# Side-chain replacements in a nanobody against an actinomycete cupin

The surface covered by the nanobody ran from a group of β-strands to a short helix and the neighbouring loops of the target, a cupin from Actinomycetes. It combined hydrophobic side chains with polar groups and exposed backbone. All structures and changes in binding described here came from computation, and none was confirmed by measurement.

Target sequence: MTLAGKNLDTPDQKRSFEHGDMNVVTIAGATIVRAVFNPGWCWSTDIKPAAGTASCQVPHTGIVLSGRFAVRMDDGSETEFGPGDGHVISAGHDAWVVGDEPCVLIDIASAPPDAG

Starting nanobody (VHH, 126 residues): EVQLVESGGGLVQPGGSLRLSCAASGRISSIYAMAWFRQAPGQEREFVAGILLINGTTLYADSVRGRFTNSRDNSKNTLYLQMNSLRAEDTAVYYCAARGDIFLFGSVKPEKYDYWGQGTLVTVSS

Computed backbone of the complex, before any changes:
């Protein structure tokens, strides 16, 4: 049985970058991130140089708290998310902040259990 | 401090298989990604395969996709690389690497990895 908690305002790690920041907690194998992406943030501009891949290969599950961001999948489909929108985004995409307000979102990840 | 120890290298014939292991110890709760890189004589280190520990996402270099498989045993803090259909050009020293800085998007760049093992030699030769 597991019952554990942490607060994103006292994160395990904080990372700041040109167009925003992330606060990260890891809780019993789950990772929760609050990301602030400022206007002008774009994965292919801000993240791709460090990632080294043609598009983001990491799936994301989360919810937008404020602001808006757009996602374009490698097959060309696009969706825009705003406050209250939950999202599931599979590997192979680009993303960027829409408009003049920061996009604040929560990203949630869990490592799959060992297959044994 | 994180320590990484590779094992499982050796001599194998073309078409053969080999399984590498990377045991992680120390402050392993601070690791967010692990990866295999390799370096052949006279070449730069190149990304082979990686895993983002927070969600299990795996990445593969195009040259090994379909032949190599990453897997992880969380209970033993061990990353495995199953190498099948080995070719002479797979001959290299294989390094395990780990990243302690948060980066949700993964990376194939060696300079983004903070901890490195000493390497294990794989020789594919008839």
């Amino acid at each position: 049985m597991t019952l554990a908690g942490k607060n994103l305002d006292t994160p395990d790690q904080k990372r700041s970058f040109e167009h925003g920041d992330m606060n990260v907690v890891t809780i019993a194998g789950a990772t929760i991130v609050r990301a602030v992406f400022n206007p002008g943030w774009c994965w292919s501009t801000d993240i791709k140089p460090a990632a080294g891949t043609a598009s983001c290969q990491v799936p994301h599950t989360g919810i937008v708290l404020s602001g808006r961001f757009a996602v374009r999948m490698d097959d060309g489909s696009e969706t825009e998310f705003g406050p209250g929108d939950g999202h599931v985004i599979s590997a192979g995409h680009d993303a960027w902040v829409v408009g003049d307000e920061p996009c604040v979102l929560i990203d949630i990840a869990s490592a799959p259990p060992d297959a044994g | 401090e994180v320590q990484l120890v590779e094992s499982g290298g050796g001599l194998v014939q073309p078409g053969g298989s080999l399984r590498l292991s990377c045991a992680a110890s120390g402050r392993i709760s601070s690791i967010y990604a692990m990866a295999w890189f390799r370096q052949a004589p006279g070449q730069e280190r190149e990304f082979v395969a990686g895993i983002l520990l927070i969600n299990g996402t795996t990445l593969y270099a195009d040259s090994v996709r379909g032949r190599f498989t990453n897997s992880r045993d969380n209970s033993k803090n061990t990353l495995y690389l199953q190498m099948n259909s080995l070719r002479a050009e797979d001959t290299a020293v294989y390094y395990c690497a780990a990243r302690g800085d948060i980066f949700l998007f993964g990376s194939v760049k060696p300079e983004k990895y903070d901890y490195w093992g000493q390497g294990t030699l794989v020789t594919v030769s008839s």

Residues are numbered sequentially along each chain, without an antibody numbering scheme. At the start, the binder's CDR3 lay across the strands and helix, while CDR2 met the target loop from Q57 to P59 and the segment around A109. At each step, a script made replacements in the best design so far, called the parent, and the variant was compared with it.

## 1. L104G

The L104G variant was predicted to bind the target far worse than the parent. In CDR3, L104 had rested against target strand residues M22 and V33, whereas the glycine variant could not be placed reliably on the target. Glycine removes the hydrophobic side chain and loosens the backbone, and either effect may have unsettled the loop. The starting design remained the parent.

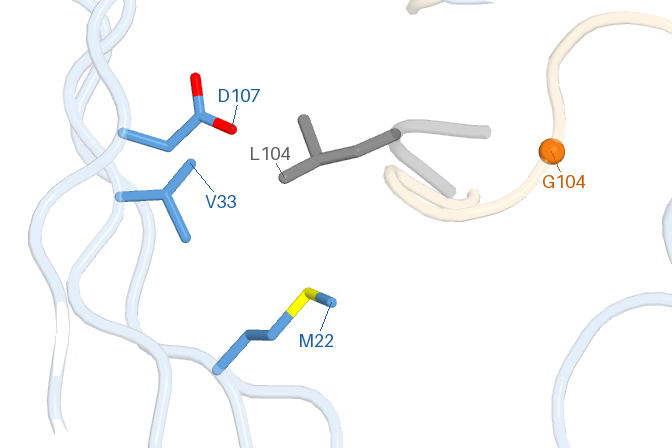
L104G is overlaid on the parent's pose near target M22, V33 and D107, with the old side chain gray, the new one orange and target residues blue. In every panel, a dashed line is a polar contact in that particular model; the text goes by what most predictions agree on, which may be fewer bonds.

## 2. N55D

With N55D, interaction with the target was predicted to be strongly disfavoured. N55, in CDR2, had only grazed target V58, P59 and the stretch from A109 to P112, and no dependable binding geometry emerged with aspartate. Aspartate nearly matches asparagine in shape but carries a charge and lacks the amide hydrogen-bond donor, which may have mattered beside this largely nonpolar patch. The replacement was dropped.

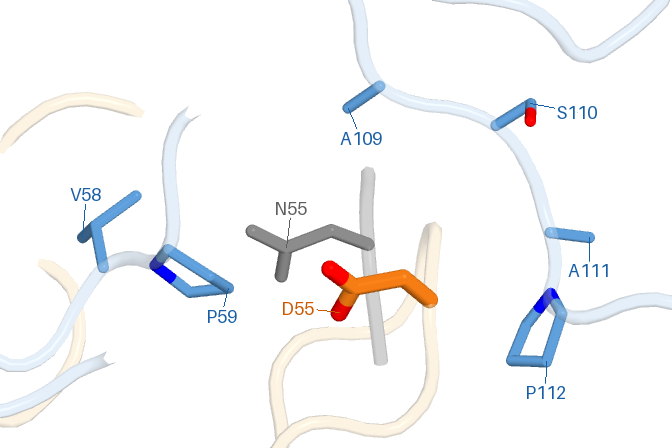
N55D is shown beside target V58, P59 and A109 to P112.

## 3. F105L

Once F105L was introduced, the modelled interaction strengthened. The CDR3 phenylalanine had nestled against target W41, W43, I47, C56 and H60, while leucine merely brushed V58. Elsewhere in the binder, F103 gained contact with target M22, L104 moved from M22 to A50, and S107 formed a hydrogen bond to the A51 backbone. Binder I102 lost its packing and backbone hydrogen bond with target R15.

The loss of aromatic packing does not itself explain an improvement, but the smaller side chain may have let CDR3 settle more favourably against the helix. This variant became the parent.

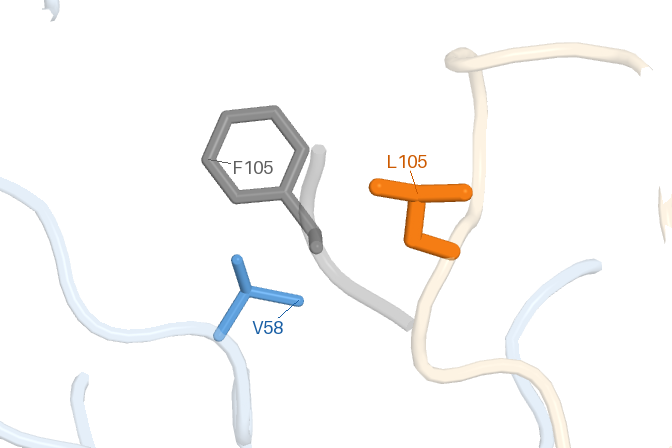
F105L is shown near target V58, with the previous binder overlaid on the new pose.

## 4. A33P, R99I, L105F and V108T

The variant combining A33P, R99I, L105F and V108T was computed to bind far more weakly, and its position on the target was uncertain. In the parent, neither A33 in CDR1 nor R99 in CDR3 had held a steady target contact, and L105 had lightly touched V58. Binder V108 had formed a backbone-to-backbone hydrogen bond with target A51 and leaned on G52 and T53.

Proline restricts the backbone, threonine adds polarity, and L105F reversed the preceding gain, but the loss could not be assigned to any one replacement. None was kept.

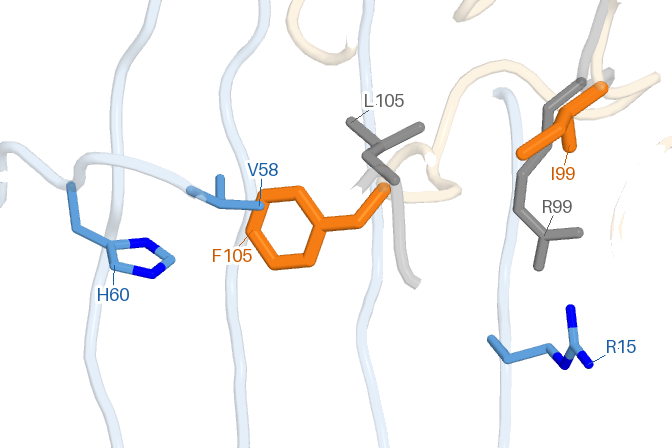
L105F and R99I are overlaid on the parent's pose with target R15, V58 and H60.

## 5. L59F

Under L59F, the predicted interaction was heavily disfavoured. L59, in CDR2, had lain against target loop residue Q57, and the phenylalanine variant had no well-defined pose. A rigid aromatic ring may have fitted this contact less well than leucine. The parent was retained.

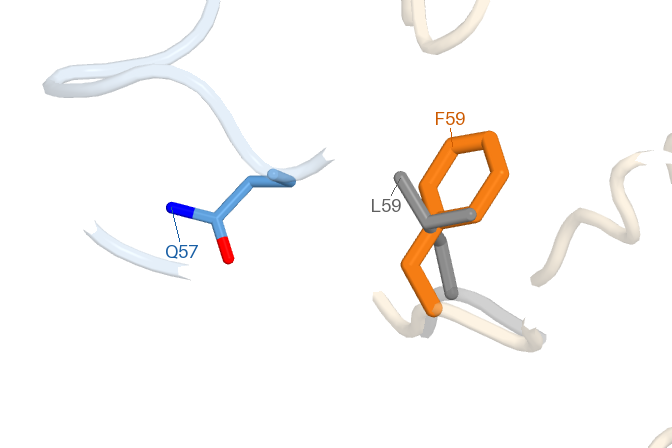
L59F is shown next to target Q57.

## 6. L59G

Once L59G was introduced, the computed interaction weakened sharply. Glycine left no side chain to meet target Q57, and the complex again could not be modelled with confidence. Since both enlarging and removing the side chain were costly, the position appeared to need something close to leucine in size and shape. L59 was kept.

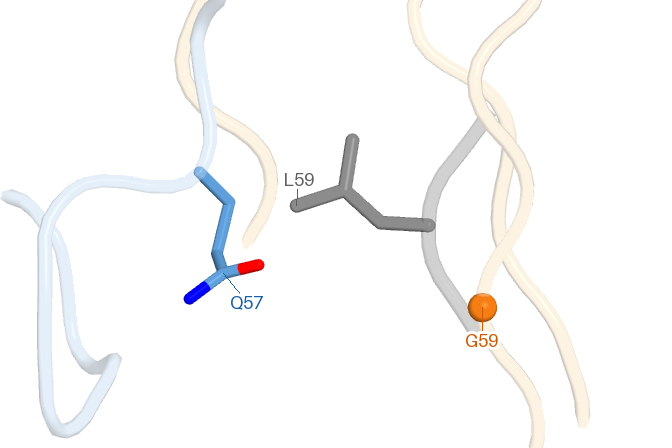
L59G is shown next to target Q57.

## 7. D101W

The D101W variant was expected to bind much less well. In the parent, D101 in CDR3 had formed a salt bridge with R15 on a target strand. Tryptophan is bulky and cannot supply the negative charge, which probably contributed to the lack of a reliable pose. The replacement was discarded.

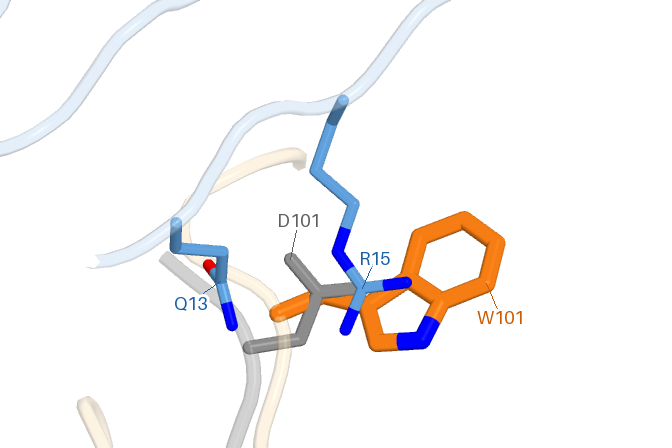
D101W is shown with target Q13 and R15.

## 8. D101E

With D101E, binding was also predicted to be strongly disfavoured. Glutamate preserved the charge that had paired with target R15 but extended it by a methylene group, and no convincing complex was obtained. Charge alone therefore seemed insufficient, and the shorter reach of aspartate may have suited the salt bridge or the shape of the loop. The parent was unchanged.

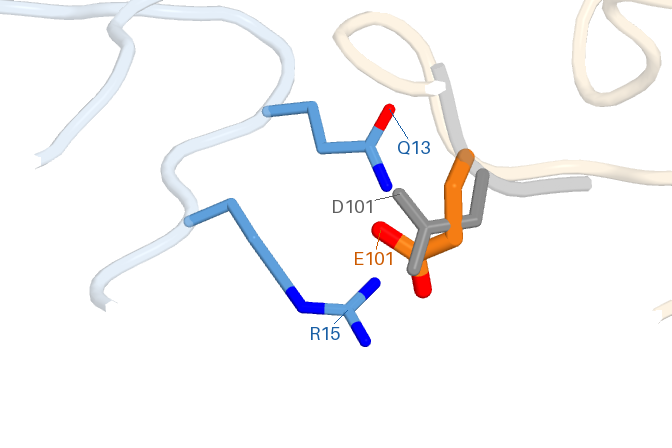
D101E is overlaid on the parent's pose near target Q13 and R15.

## 9. L104I

Once L104I was introduced, the modelled interaction became far weaker. In this parent, L104 had contacted A50 and A51 of the target helix, but the isoleucine variant found no secure placement. Isoleucine is similarly hydrophobic yet branches next to the backbone, so it may have disturbed the conformation of CDR3. It was not carried forward.

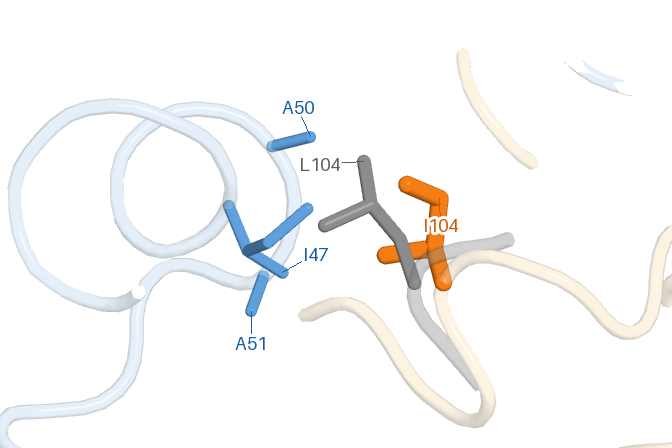
L104I is shown beside target I47, A50 and A51.

## 10. N55S

The N55S variant was predicted to bind far more poorly. N55 had made only glancing contact with target P59 and A109 to P112, and the serine variant's pose was unresolved. Such light contacts do not account for the losses with both serine and aspartate. The asparagine amide may instead have helped to shape CDR2, and it was retained.

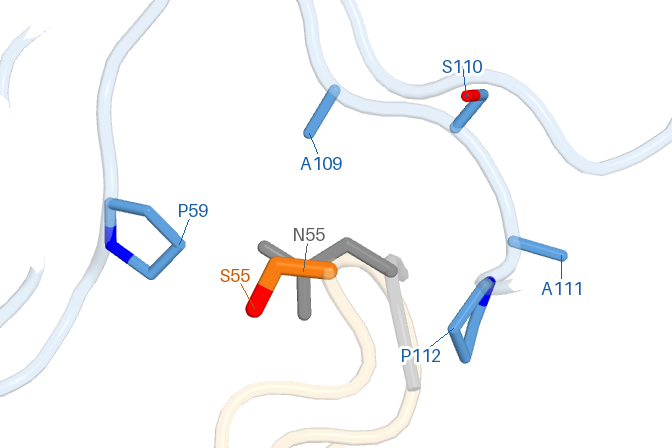
N55S is shown beside target P59 and A109 to P112.

## 11. D101P

Under D101P, the computed interaction was greatly disfavoured. Proline removed the carboxylate that had paired with target R15 and constrained the backbone, and the variant could not be positioned with any certainty. Together with tryptophan and glutamate, this suggested a requirement for both the charge and the geometry of aspartate. D101 stayed in place.

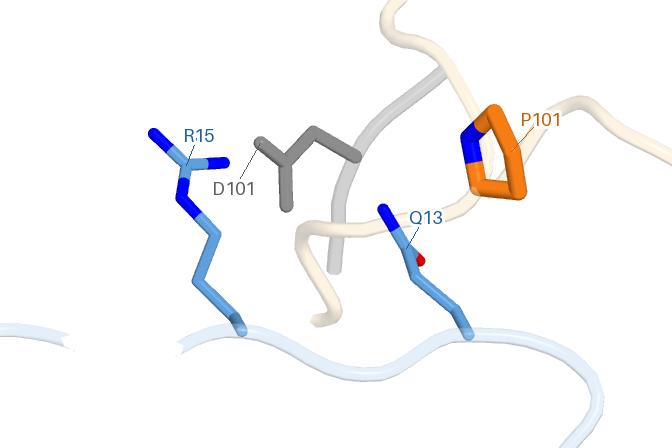
D101P is overlaid on the parent's pose near target Q13 and R15.

## 12. Y32I

Once Y32I was introduced, the predicted interaction strengthened. Y32, in CDR1, had rested on target Q13, whereas isoleucine made no persistent target contact. Binder F103 now reached Q13, and L105 packed more firmly on target V58. Removing the tyrosine ring may have given CDR3 room to settle, making the benefit indirect. This variant became the parent.

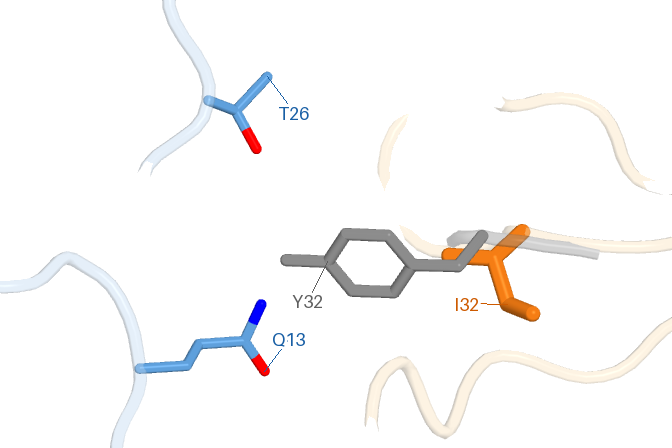
Y32I is shown with target Q13 and T26.

## 13. L104Y

The L104Y variant was computed to bind far worse than the parent. Tyrosine kept the contact that leucine had made with target A50. Binder I102 gained a backbone hydrogen bond to target Q13, while I54 in CDR2 lost contact with target T31. These modest changes did not explain so large a loss, although the ring may have fitted poorly among this parent's neighbouring side chains. The variant was set aside.

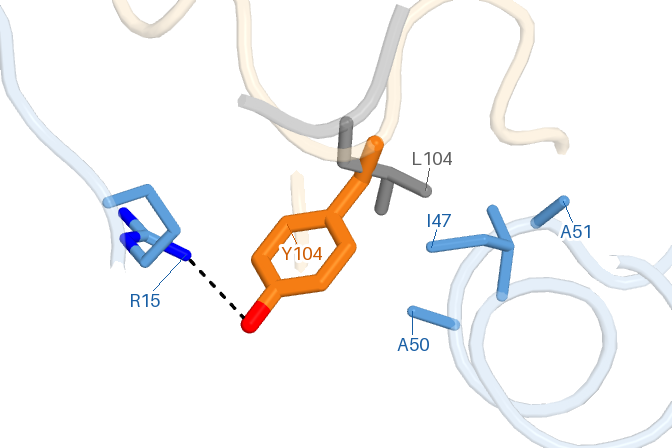
L104Y is shown with target R15, I47, A50 and A51.

## 14. R99L, I102Y, L104Y and K112Y

With R99L, I102Y, L104Y and K112Y together in CDR3, interaction with the target was predicted to be favoured. I102 had packed only on target V24, whereas Y102 spread across M22, V24, T31 and V33 and made a backbone hydrogen bond to Q13. Y104 kept the A50 contact and now both stacked against target R15 and hydrogen-bonded to it. Position 99 had no steady target contact before or after, and Y112 met A50 as lysine had.

Binder G100 also gained a backbone hydrogen bond to target Q13, and F103 left Q13, K14 and M22 while gaining I47. Broader coverage of the strands plausibly helped, but no single replacement could be credited. Because L104Y alone had been predicted to be very costly, its effect appeared to depend on its neighbours. The whole set was carried forward.

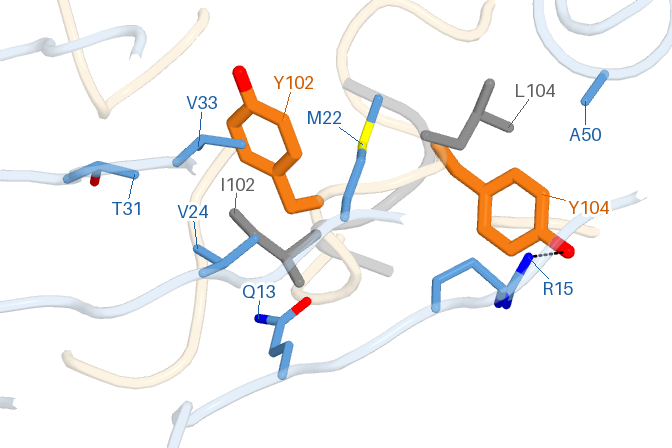
I102Y and L104Y are shown with target Q13, R15, M22, V24, T31, V33 and A50.

## 15. Y102N

Once Y102N was introduced, the modelled interaction weakened greatly, and no trustworthy pose remained. Y102 had covered target M22, V24, T31 and V33 while its backbone bonded to Q13. Asparagine was probably too small and polar for this mostly hydrophobic patch, which had accommodated both isoleucine and tyrosine. Y102 was retained.

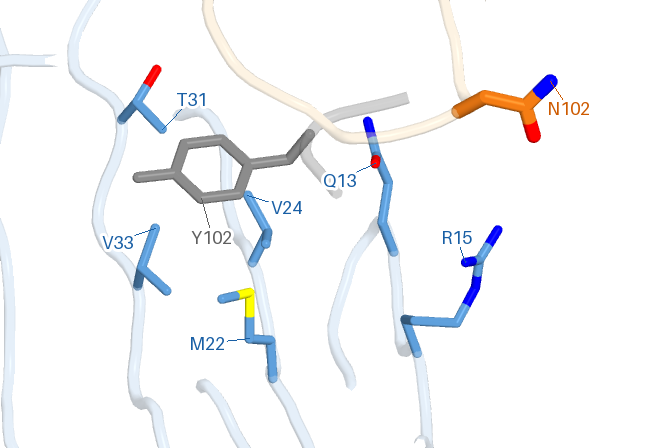
Y102N is overlaid on the parent's pose with target Q13, R15, M22, V24, T31 and V33.

## The resulting design and the target's preferences

The best design came from step 14 and carried Y32I, R99L, I102Y, L104Y, F105L and K112Y. It was predicted to bind far better than the starting nanobody, with a confidently modelled interface.

Final sequence: EVQLVESGGGLVQPGGSLRLSCAASGRISSIIAMAWFRQAPGQEREFVAGILLINGTTLYADSVRGRFTNSRDNSKNTLYLQMNSLRAEDTAVYYCAALGDYFYLGSVKPEYYDYWGQGTLVTVSS

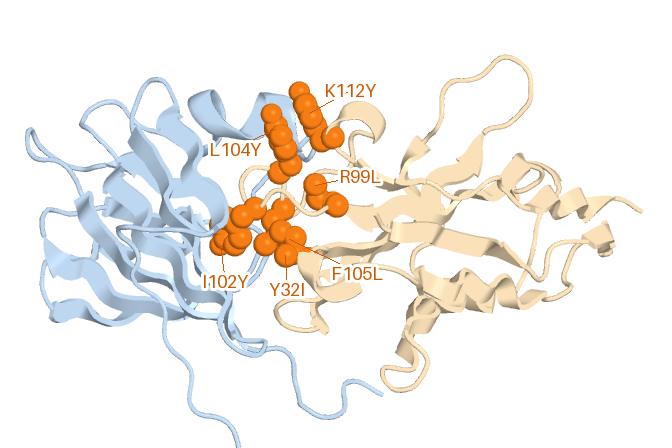
The final complex is shown with the target pale blue, the binder pale orange and the side chains that differ from the start as orange spheres.

The predictions favoured an interface carried mainly by CDR3, with aspartate at binder position 101 opposite target R15 and a large, mostly nonpolar side chain at 102 over M22, V24, T31 and V33. Binder F103 lay against target R15, F17 and I47. Position 104 suited leucine, or tyrosine when accompanied by the other step 14 replacements. Binder S107, V108 and K109 hydrogen-bonded to the backbone of the target helix. In CDR2, L52 and I54 supplied hydrophobic packing, and asparagine at 55 and leucine at 59 were preferred to every alternative tried.

The predictions also favoured smaller aliphatic side chains over the original aromatics at binder positions 32 and 105, despite the direct contacts lost. They argued against glycine at 59 or 104, phenylalanine at 59, a small polar residue at 102, and even the conservative replacements N55D, D101E and L104I.